A binder for this site on LYR motif containing 4, from Boreoeutheria, faces a mixed chemical problem. The largely helical surface sets aromatic and aliphatic side chains, which favor burial, beside lysines and arginines, which need water or a polar partner. A small protein must accommodate both from the fixed spacing of its own helices. All structures and binding changes described here are computational predictions, not observations.

Target sequence: MAASSRARVLDLYRAMLRESKQFSAYNYRTYAIRKIRDAFRENKNMKDPVEIQALVNKAKRDLEMIRRQVHIGQLYSTDKLIIENQEKPKT

Starting binder sequence: MSVEELERLIRESMRDLRRFLREAINENGGGELSEDDFDFYLFFYRNIIILLIAYRRRRRRRRQ

This is the structural model for those sequences.
Amino acid sequence: MAASSRARVLDLYRAMLRESKQFSAYNYRTYAIRKIRDAFRENKNMKDPVEIQALVNKAKRDLEMIRRQVHIGQLYSTDKLIIENQEKPKT
Amino acid sequence: MSVEELERLIRESMRDLRRFLREAINENGGGELSEDDFDFYLFFYRNIIILLIAYRRRRRRRRQ
């Protein structure tokens, strides 16, 4: 009966799906979404509180990783525009 | 973005890559990465290289 811990796991998976949709490259976006859905299916019936807490911890790390990689992609789209404007050797 | 933030992103991304590879290899029973896992590894590695190039450029400008 770990309903609040399951709710945390579900919220983390939903956040990971939301963040993964921001990957610009189709192959990476679909890969991430598929892996998250597979992880949800494999673990949706988990009942052991210790294992559920381990899932929460892993999901937190995975969410941070996804956000970081999405952030890097955004930086390089924005940084390329900023760098090109700042580097205007023609002006 | 500061040099310190880039350095942190690089360290964190390298740690994440190592963790990703370990998990992917374990899921395949210690065998080869699947094609999809390998493609994601290359994407991950590409992002780290981009960060390293940006870090070197900003580090050099800062020191000059």

The binder lays two helices against the site, with positions 9 to 27 on the first and 36 to 54 on the second. Edits are always in the binder, and the residues they contact are the target's. Each mutant is compared with the template, the best design up to that point.

The first mutant is Leu21Tyr + Ile50Ala. Leu21 has no stable contact with the target, while Ile50 rests against the target's Tyr76. The pair is predicted to be advantageous and becomes the template. Tyr21 also stays clear of the target, and Ala50 still meets Tyr76. A methyl group seems sufficient beside this ring, but the contacts do not explain the gain.

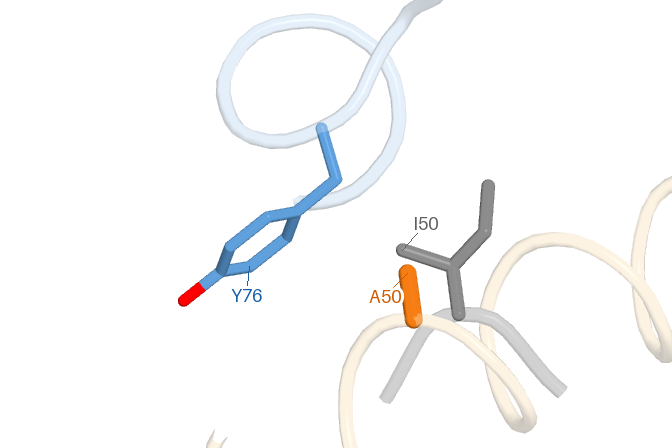
Ile50Ala beside target Tyr76, with the old side chain gray, the new one orange and target residues blue. Here and below, any dashes link polar atoms that lie close in one sampled model; the discussion ignores those that don't recur across predictions.

Asp36Glu lengthens an acid that lies against the target's Tyr31 and forms a salt bridge with Arg34. Predicted affinity is about the same, so the template stands. Glutamate keeps both interactions, presumably because the flexible arginine can meet a carboxylate at either distance.

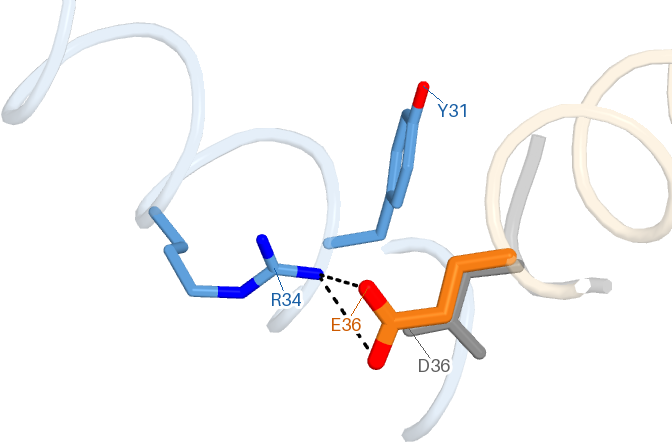
Asp36Glu with target Tyr31 and Arg34.

Arg19Ala + Glu23Asp + Phe44Tyr + Asn47Arg involves both helices. Arg19 lies along the target's Arg61 and pairs with Asp62, Glu23 pairs with Lys58, Phe44 covers Met65 and Gln69, and Asn47 hydrogen-bonds to Gln69 beside Ile72. The modelled interface deteriorates, and the edits are dropped. Ala19 loses contact, while the other new residues keep their predecessors' partners. The binder shifts, however, and its Ser13 and Asp16 lose their hydrogen bonds to Gln69, possibly to make room for the larger side chains.

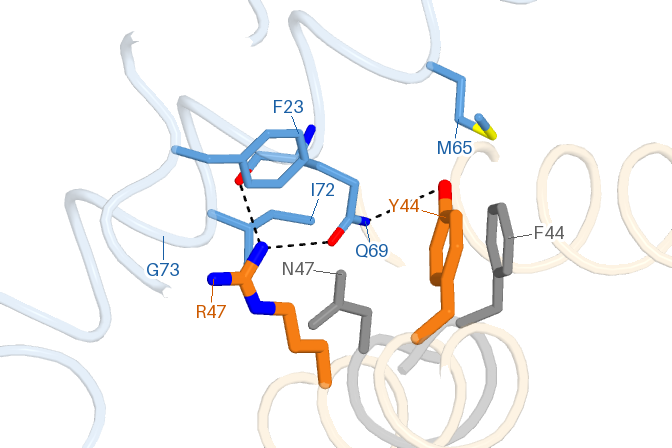
Asn47Arg and Phe44Tyr near target Met65, Gln69 and Ile72.

In Glu23Ser + Phe40Leu, the residues replaced are the partner of the target's Lys58 and a ring set against its Tyr28 and Tyr31. Predicted affinity is much lower, and the template is retained. Ser23 only grazes Lys58. Leu40 still reaches both tyrosines, but the binder's Phe20 parts from Tyr31. A weakened aromatic cluster and the missing salt bridge could both contribute.

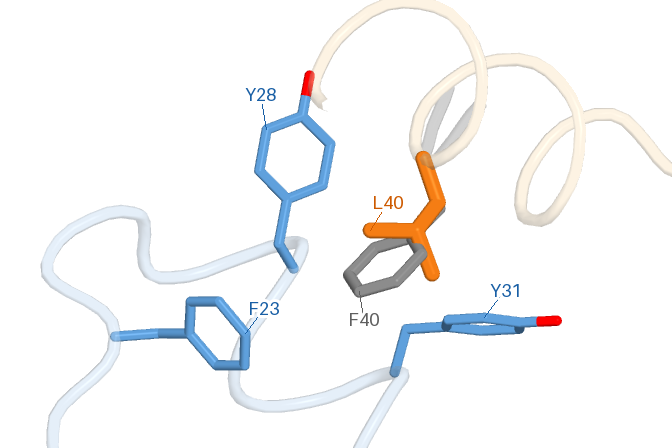
Phe40Leu among target Phe23, Tyr28 and Tyr31.

Next comes Asp16Phe + Asp36Arg + Phe43Trp + Ala54Val. Asp16 engages the target's Met65, Arg68 and Gln69, Asp36 pairs with Arg34, Phe43 meets Phe23 and Tyr28, and Ala54 touches Tyr76. The set is predicted to be severely damaging and is discarded. The model cannot place the binder reliably, so new contacts are unknown. Removing acids that face arginines, and making one of them positive, is a plausible cause.

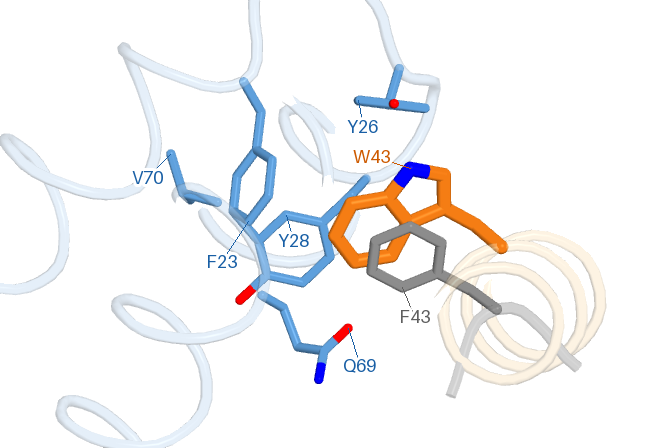
Phe43Trp near target Phe23, Tyr28 and Gln69.

Met1Ile + Asp16Glu + Phe43Leu + Leu51Lys revisits Asp16, by the target's Arg68, and Phe43, by its Phe23 and Tyr28. Met1 only brushes Leu75 and Tyr76, and Leu51 leans on Ile72. The mutant is predicted to destabilize the complex greatly and is set aside. Again no dependable binding geometry emerges. Losing a ring and putting a charge against nonpolar Ile72 may each be costly.

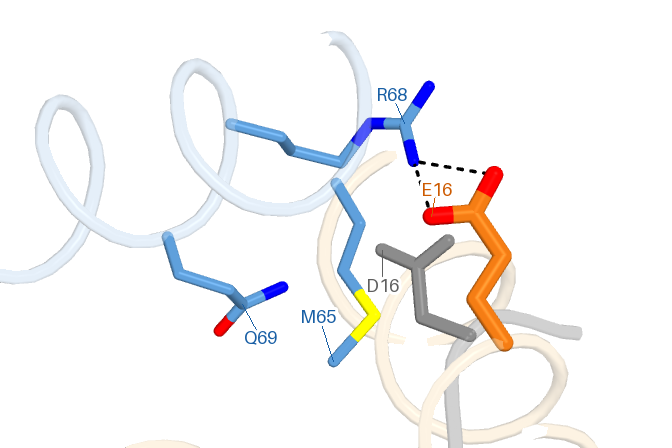
Asp16Glu with target Met65, Arg68 and Gln69.

Phe40Val + Arg46Asp replaces the ring against the target's Tyr28 and Tyr31, along with an arginine that skims Thr78. The modelled interface deteriorates sharply, leaving the template as it is. Val40 reaches only Tyr31, and Asp46 finds no lasting partner. The binder's Asp36 loses Tyr31 and Arg34, while its Asp37 loses a hydrogen bond to Tyr31 and picks up Arg34. This rearrangement suggests that the large ring helps position the neighboring acids.

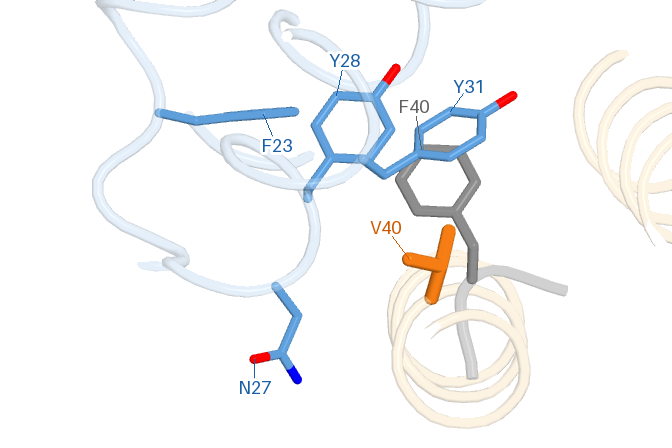
Phe40Val near target Tyr28 and Tyr31.

Phe43Tyr adds a hydroxyl to the ring that meets the target's Phe23 and Tyr28. This single edit is predicted to stabilize the complex and enters the template. Tyr43 has the same aromatic partners, so the contacts alone do not account for the improvement. Tyrosine may suit a place where nonpolar surface borders polar groups.

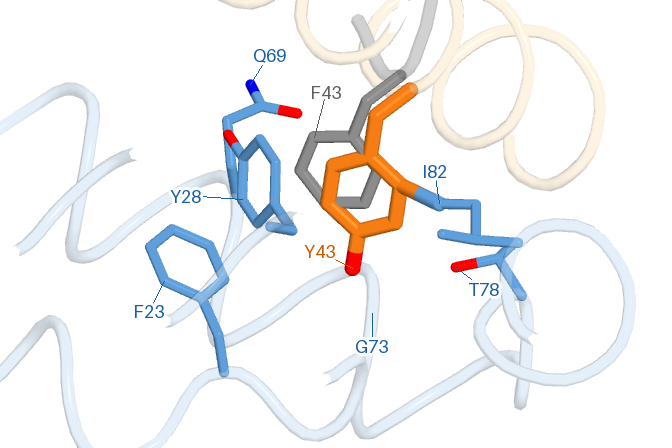
Phe43Tyr with target Phe23, Tyr28 and Gln69.

Phe40Ile + Tyr43Leu makes aliphatic the two rings that together face the target's Phe23, Tyr28 and Tyr31. Predicted affinity is lower, and neither edit is kept. The binder moves: Ile40 meets Asn27 and Tyr31, Leu43 meets Tyr28, Ile83 and Glu84, and the binder's Asp37 loses its salt bridge to Lys35. Branched chains probably fit this patch less well than flat rings.

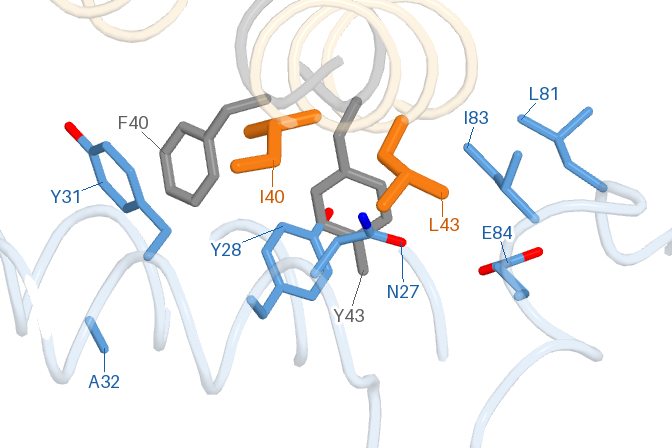
Tyr43Leu and Phe40Ile near target Asn27, Tyr28, Tyr31 and Ile83.

In Glu12Tyr + Arg19Lys + Phe20Tyr + Asp37Phe, the original Glu12 pairs with the target's Arg68, Arg19 lies along Arg61, Phe20 touches Tyr31, and Asp37 bonds to Tyr31 and Lys35. The combination is predicted to be highly damaging and is not adopted. Tyr12 touches Arg68 without a salt bridge, Lys19 remains near the like charge of Arg61, and Tyr20 and Phe37 scarcely reach Tyr31. The binder's Asn47 also loses its bond to the Gln69 backbone. The loss of Asp37's polar interactions is a likely contributor, though it is not isolated.

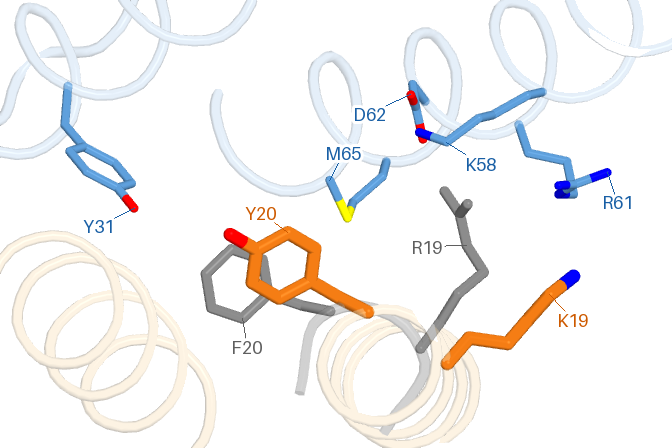
Arg19Lys and Phe20Tyr near target Tyr31, Arg61 and Met65.

Arg19Met + Glu23Gln neutralizes the residues facing the target's Arg61 and Lys58, each of which also sits near a like charge. The pair is predicted to be tolerated, without displacing the template. Met19 lies along Arg61, and Gln23 hydrogen-bonds to Lys58. Relief from repulsion may offset the lost ion pairing.

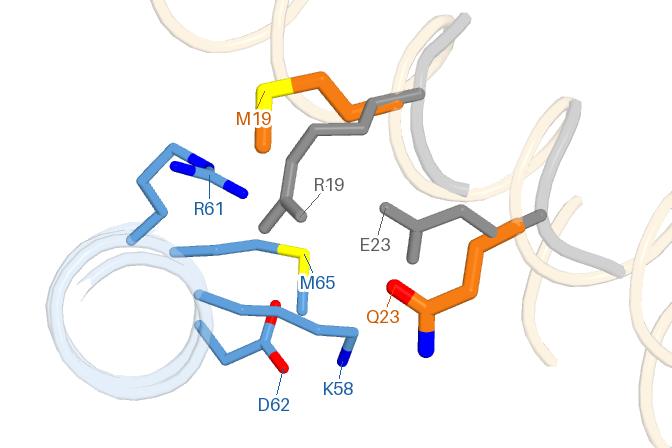
Arg19Met and Glu23Gln with target Lys58, Arg61 and Asp62.

With Phe20Val + Arg46Gln, the binder exchanges a ring touching the target's Tyr31 and an arginine at the fringe of Thr78 and Ile82. The modelled interface deteriorates, so the template is unchanged. Val20 meets Met65 instead, Gln46 meets Ile83, and the bridge from the binder's Asp37 to Lys35 disappears. Valine may be too short to support the region around Tyr31.

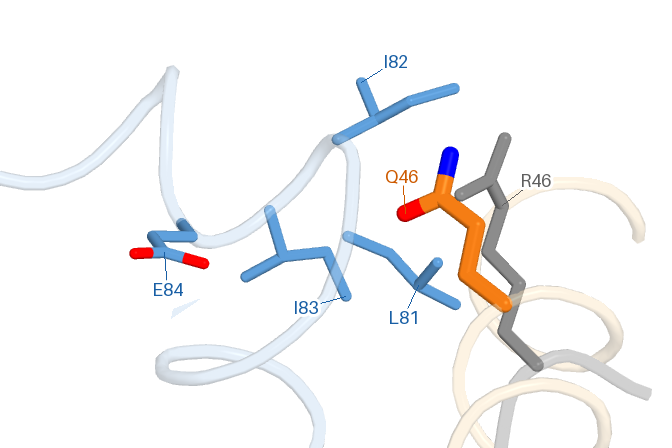
Arg46Gln near target Ile82 and Ile83.

Asp36Glu returns, now in the template containing Tyr43, where Asp36 still contacts the target's Tyr31 and Arg34. Predicted affinity is essentially unchanged, and the edit is not carried forward. Glu36 preserves both contacts, again suggesting that either length of acid serves.

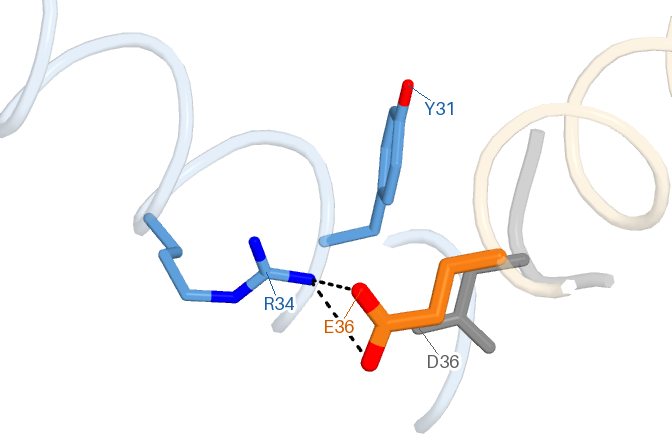
Asp36Glu beside target Tyr31 and Arg34.

Glu12Asp + Phe20Tyr + Asp36Glu + Phe44Ile alters the acids paired with the target's Arg68 and Arg34, the ring touching Tyr31, and the ring over Met65 and Gln69. The modelled interface improves, and this mutant becomes the template. Asp12 touches Arg68 without a salt bridge, Glu36 keeps its partners, and Ile44 retains only Gln69. Tyr20 now hydrogen-bonds to Tyr31 and reaches Met65. Since Tyr20 made no such bond in the earlier mutant with Phe37, any benefit probably depends on its neighbors, perhaps on room left by Ile44. No single edit can be credited.

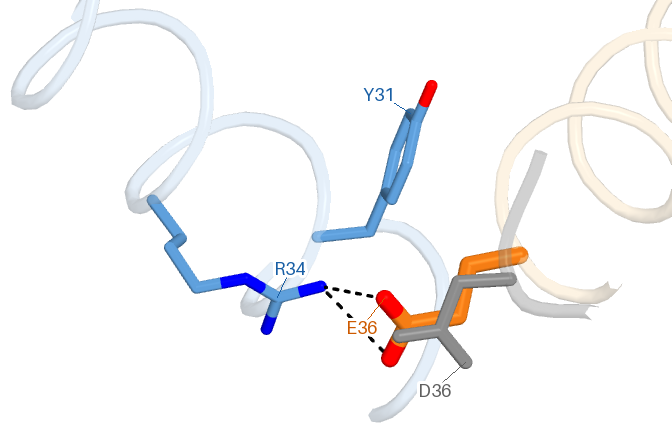
Asp36Glu with target Tyr31 and Arg34.

Asp16Glu + Glu27Ser + Glu36Ala + Tyr43Leu concerns the acids paired with the target's Arg68, Lys35 and Arg34, respectively. It also replaces Tyr43, which in this template adds a hydrogen bond to the Gln69 backbone to its aromatic contacts. Predicted affinity is far lower, and the mutant is dropped. Glu16 keeps its interactions, but Ser27 loses contact, Ala36 retains only Tyr31, and Leu43 fills the old position without the hydrogen bond. The combined polar losses probably explain the decline.

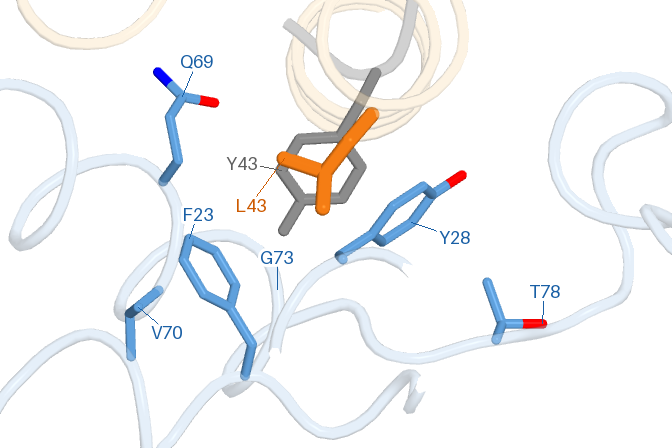
Tyr43Leu among target Phe23, Tyr28 and Gln69.

In Ser13Phe + Glu36Asp + Asp39Trp + Phe40Ile, the original Ser13 hydrogen-bonds to the target's Gln69, Glu36 contacts Tyr31 and Arg34, Asp39 grazes Tyr28, and Phe40 spans Phe23, Tyr28 and Tyr31. The edits are predicted to destabilize the complex strongly and are discarded. Phe13 lies against Arg68, Gln69 and Ile72, Trp39 meets Tyr31, Asp36 retains only Arg34, and Ile40 trades Phe23 for Lys35. The binder's Leu9 and Asp12 leave Arg68, and its Tyr20 loses the bond to Tyr31. The added bulk seems to displace existing interactions.

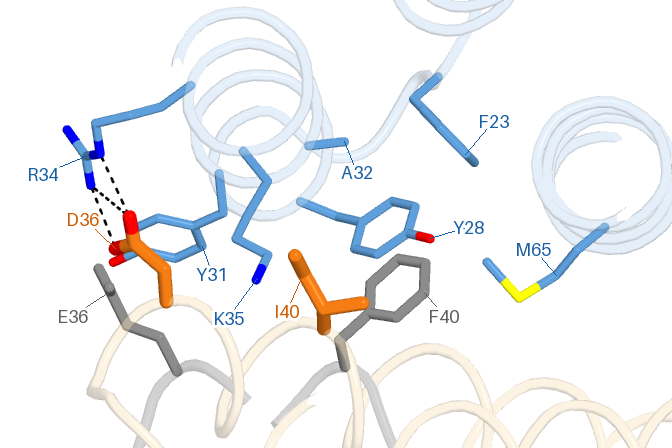
Phe40Ile and Glu36Asp near target Tyr28, Tyr31, Arg34 and Lys35.

Glu23Asp + Glu36Gln + Arg46Pro + Ala54Val changes the partners of the target's Lys58, Arg34, Thr78 and Tyr76, respectively. The modelled interface deteriorates markedly, and the template stays. Asp23 loses Lys58 yet remains near the negative Asp62, Gln36 offers Arg34 a hydrogen bond in place of a salt bridge, Pro46 loses contact, and Val54 still meets Tyr76. Beyond the weaker charge pairing, proline lacks a backbone amide hydrogen and may distort the second helix.

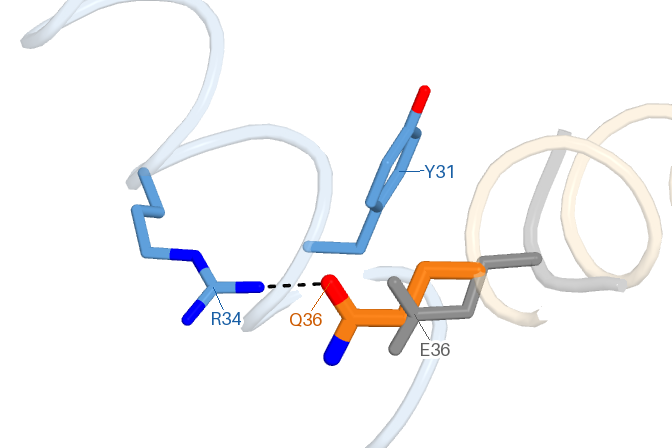
Glu36Gln with target Tyr31 and Arg34.

Ser13Tyr + Tyr20Val + Glu27Asp + Asp39Val replaces residues that hydrogen-bond to the target's Gln69 and Tyr31, pair with Lys35, and skim Tyr28, respectively. The mutant is predicted to be very damaging and is not kept. Its position on the target is too uncertain to assign contacts. It does repeat two features of earlier unfavorable mutants, a ring at 13 and valine at 20, suggesting crowding at one position and a gap at the other.

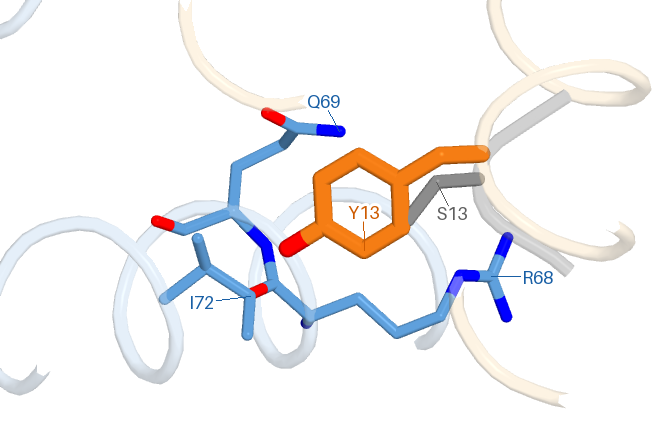
Ser13Tyr near target Arg68, Gln69 and Ile72.

The best design overall carries Glu12Asp + Phe20Tyr + Leu21Tyr + Asp36Glu + Phe43Tyr + Phe44Ile + Ile50Ala. Its predicted affinity is far higher than that of the starting binder, and its interface is modelled with confidence.

Final binder sequence: MSVEELERLIRDSMRDLRRYYREAINENGGGELSEEDFDFYLYIYRNIIALLIAYRRRRRRRRQ

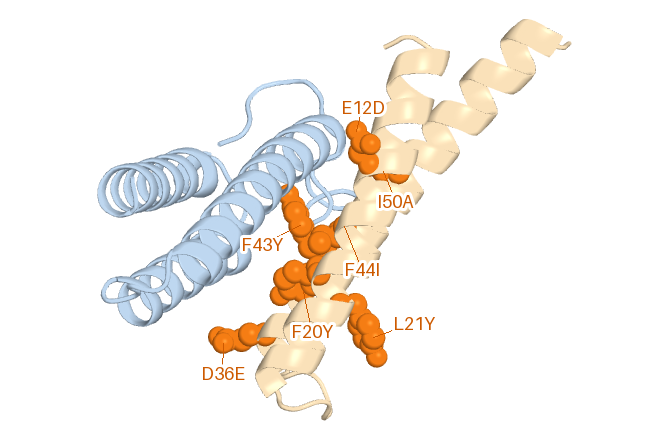
The final complex, with the target pale blue, the binder pale orange and side chains that differ from the start as orange spheres.

The predictions favor an aromatic center bordered by acids. Binder Phe40 and Tyr43 face the target's Phe23, Tyr28 and Tyr31, with tyrosine at 43 the only gain traced to a single edit. Tyr20 adds a hydrogen bond to Tyr31 in suitable surroundings. Acids at binder positions 16, 27, 36 and 37 meet the target's Arg68, Lys35 and Arg34, and either length serves at 36. The binder's small, polar Ser13 and Asn47 hydrogen-bond to the target's Gln69, while its nonpolar Ala50, Leu51 and Ala54 cover Ile72 and Tyr76. Positions 19 and 23 can be neutral together if they keep contact.

The predictions disfavor aliphatic replacements at 20, 40 and 43, large rings at 13, loss of the acids facing Arg34 and Lys35, a charge at 51, and proline within the second helix. These warnings all come from combined edits, so they are firmest where the pattern recurs, as at positions 40 and 43.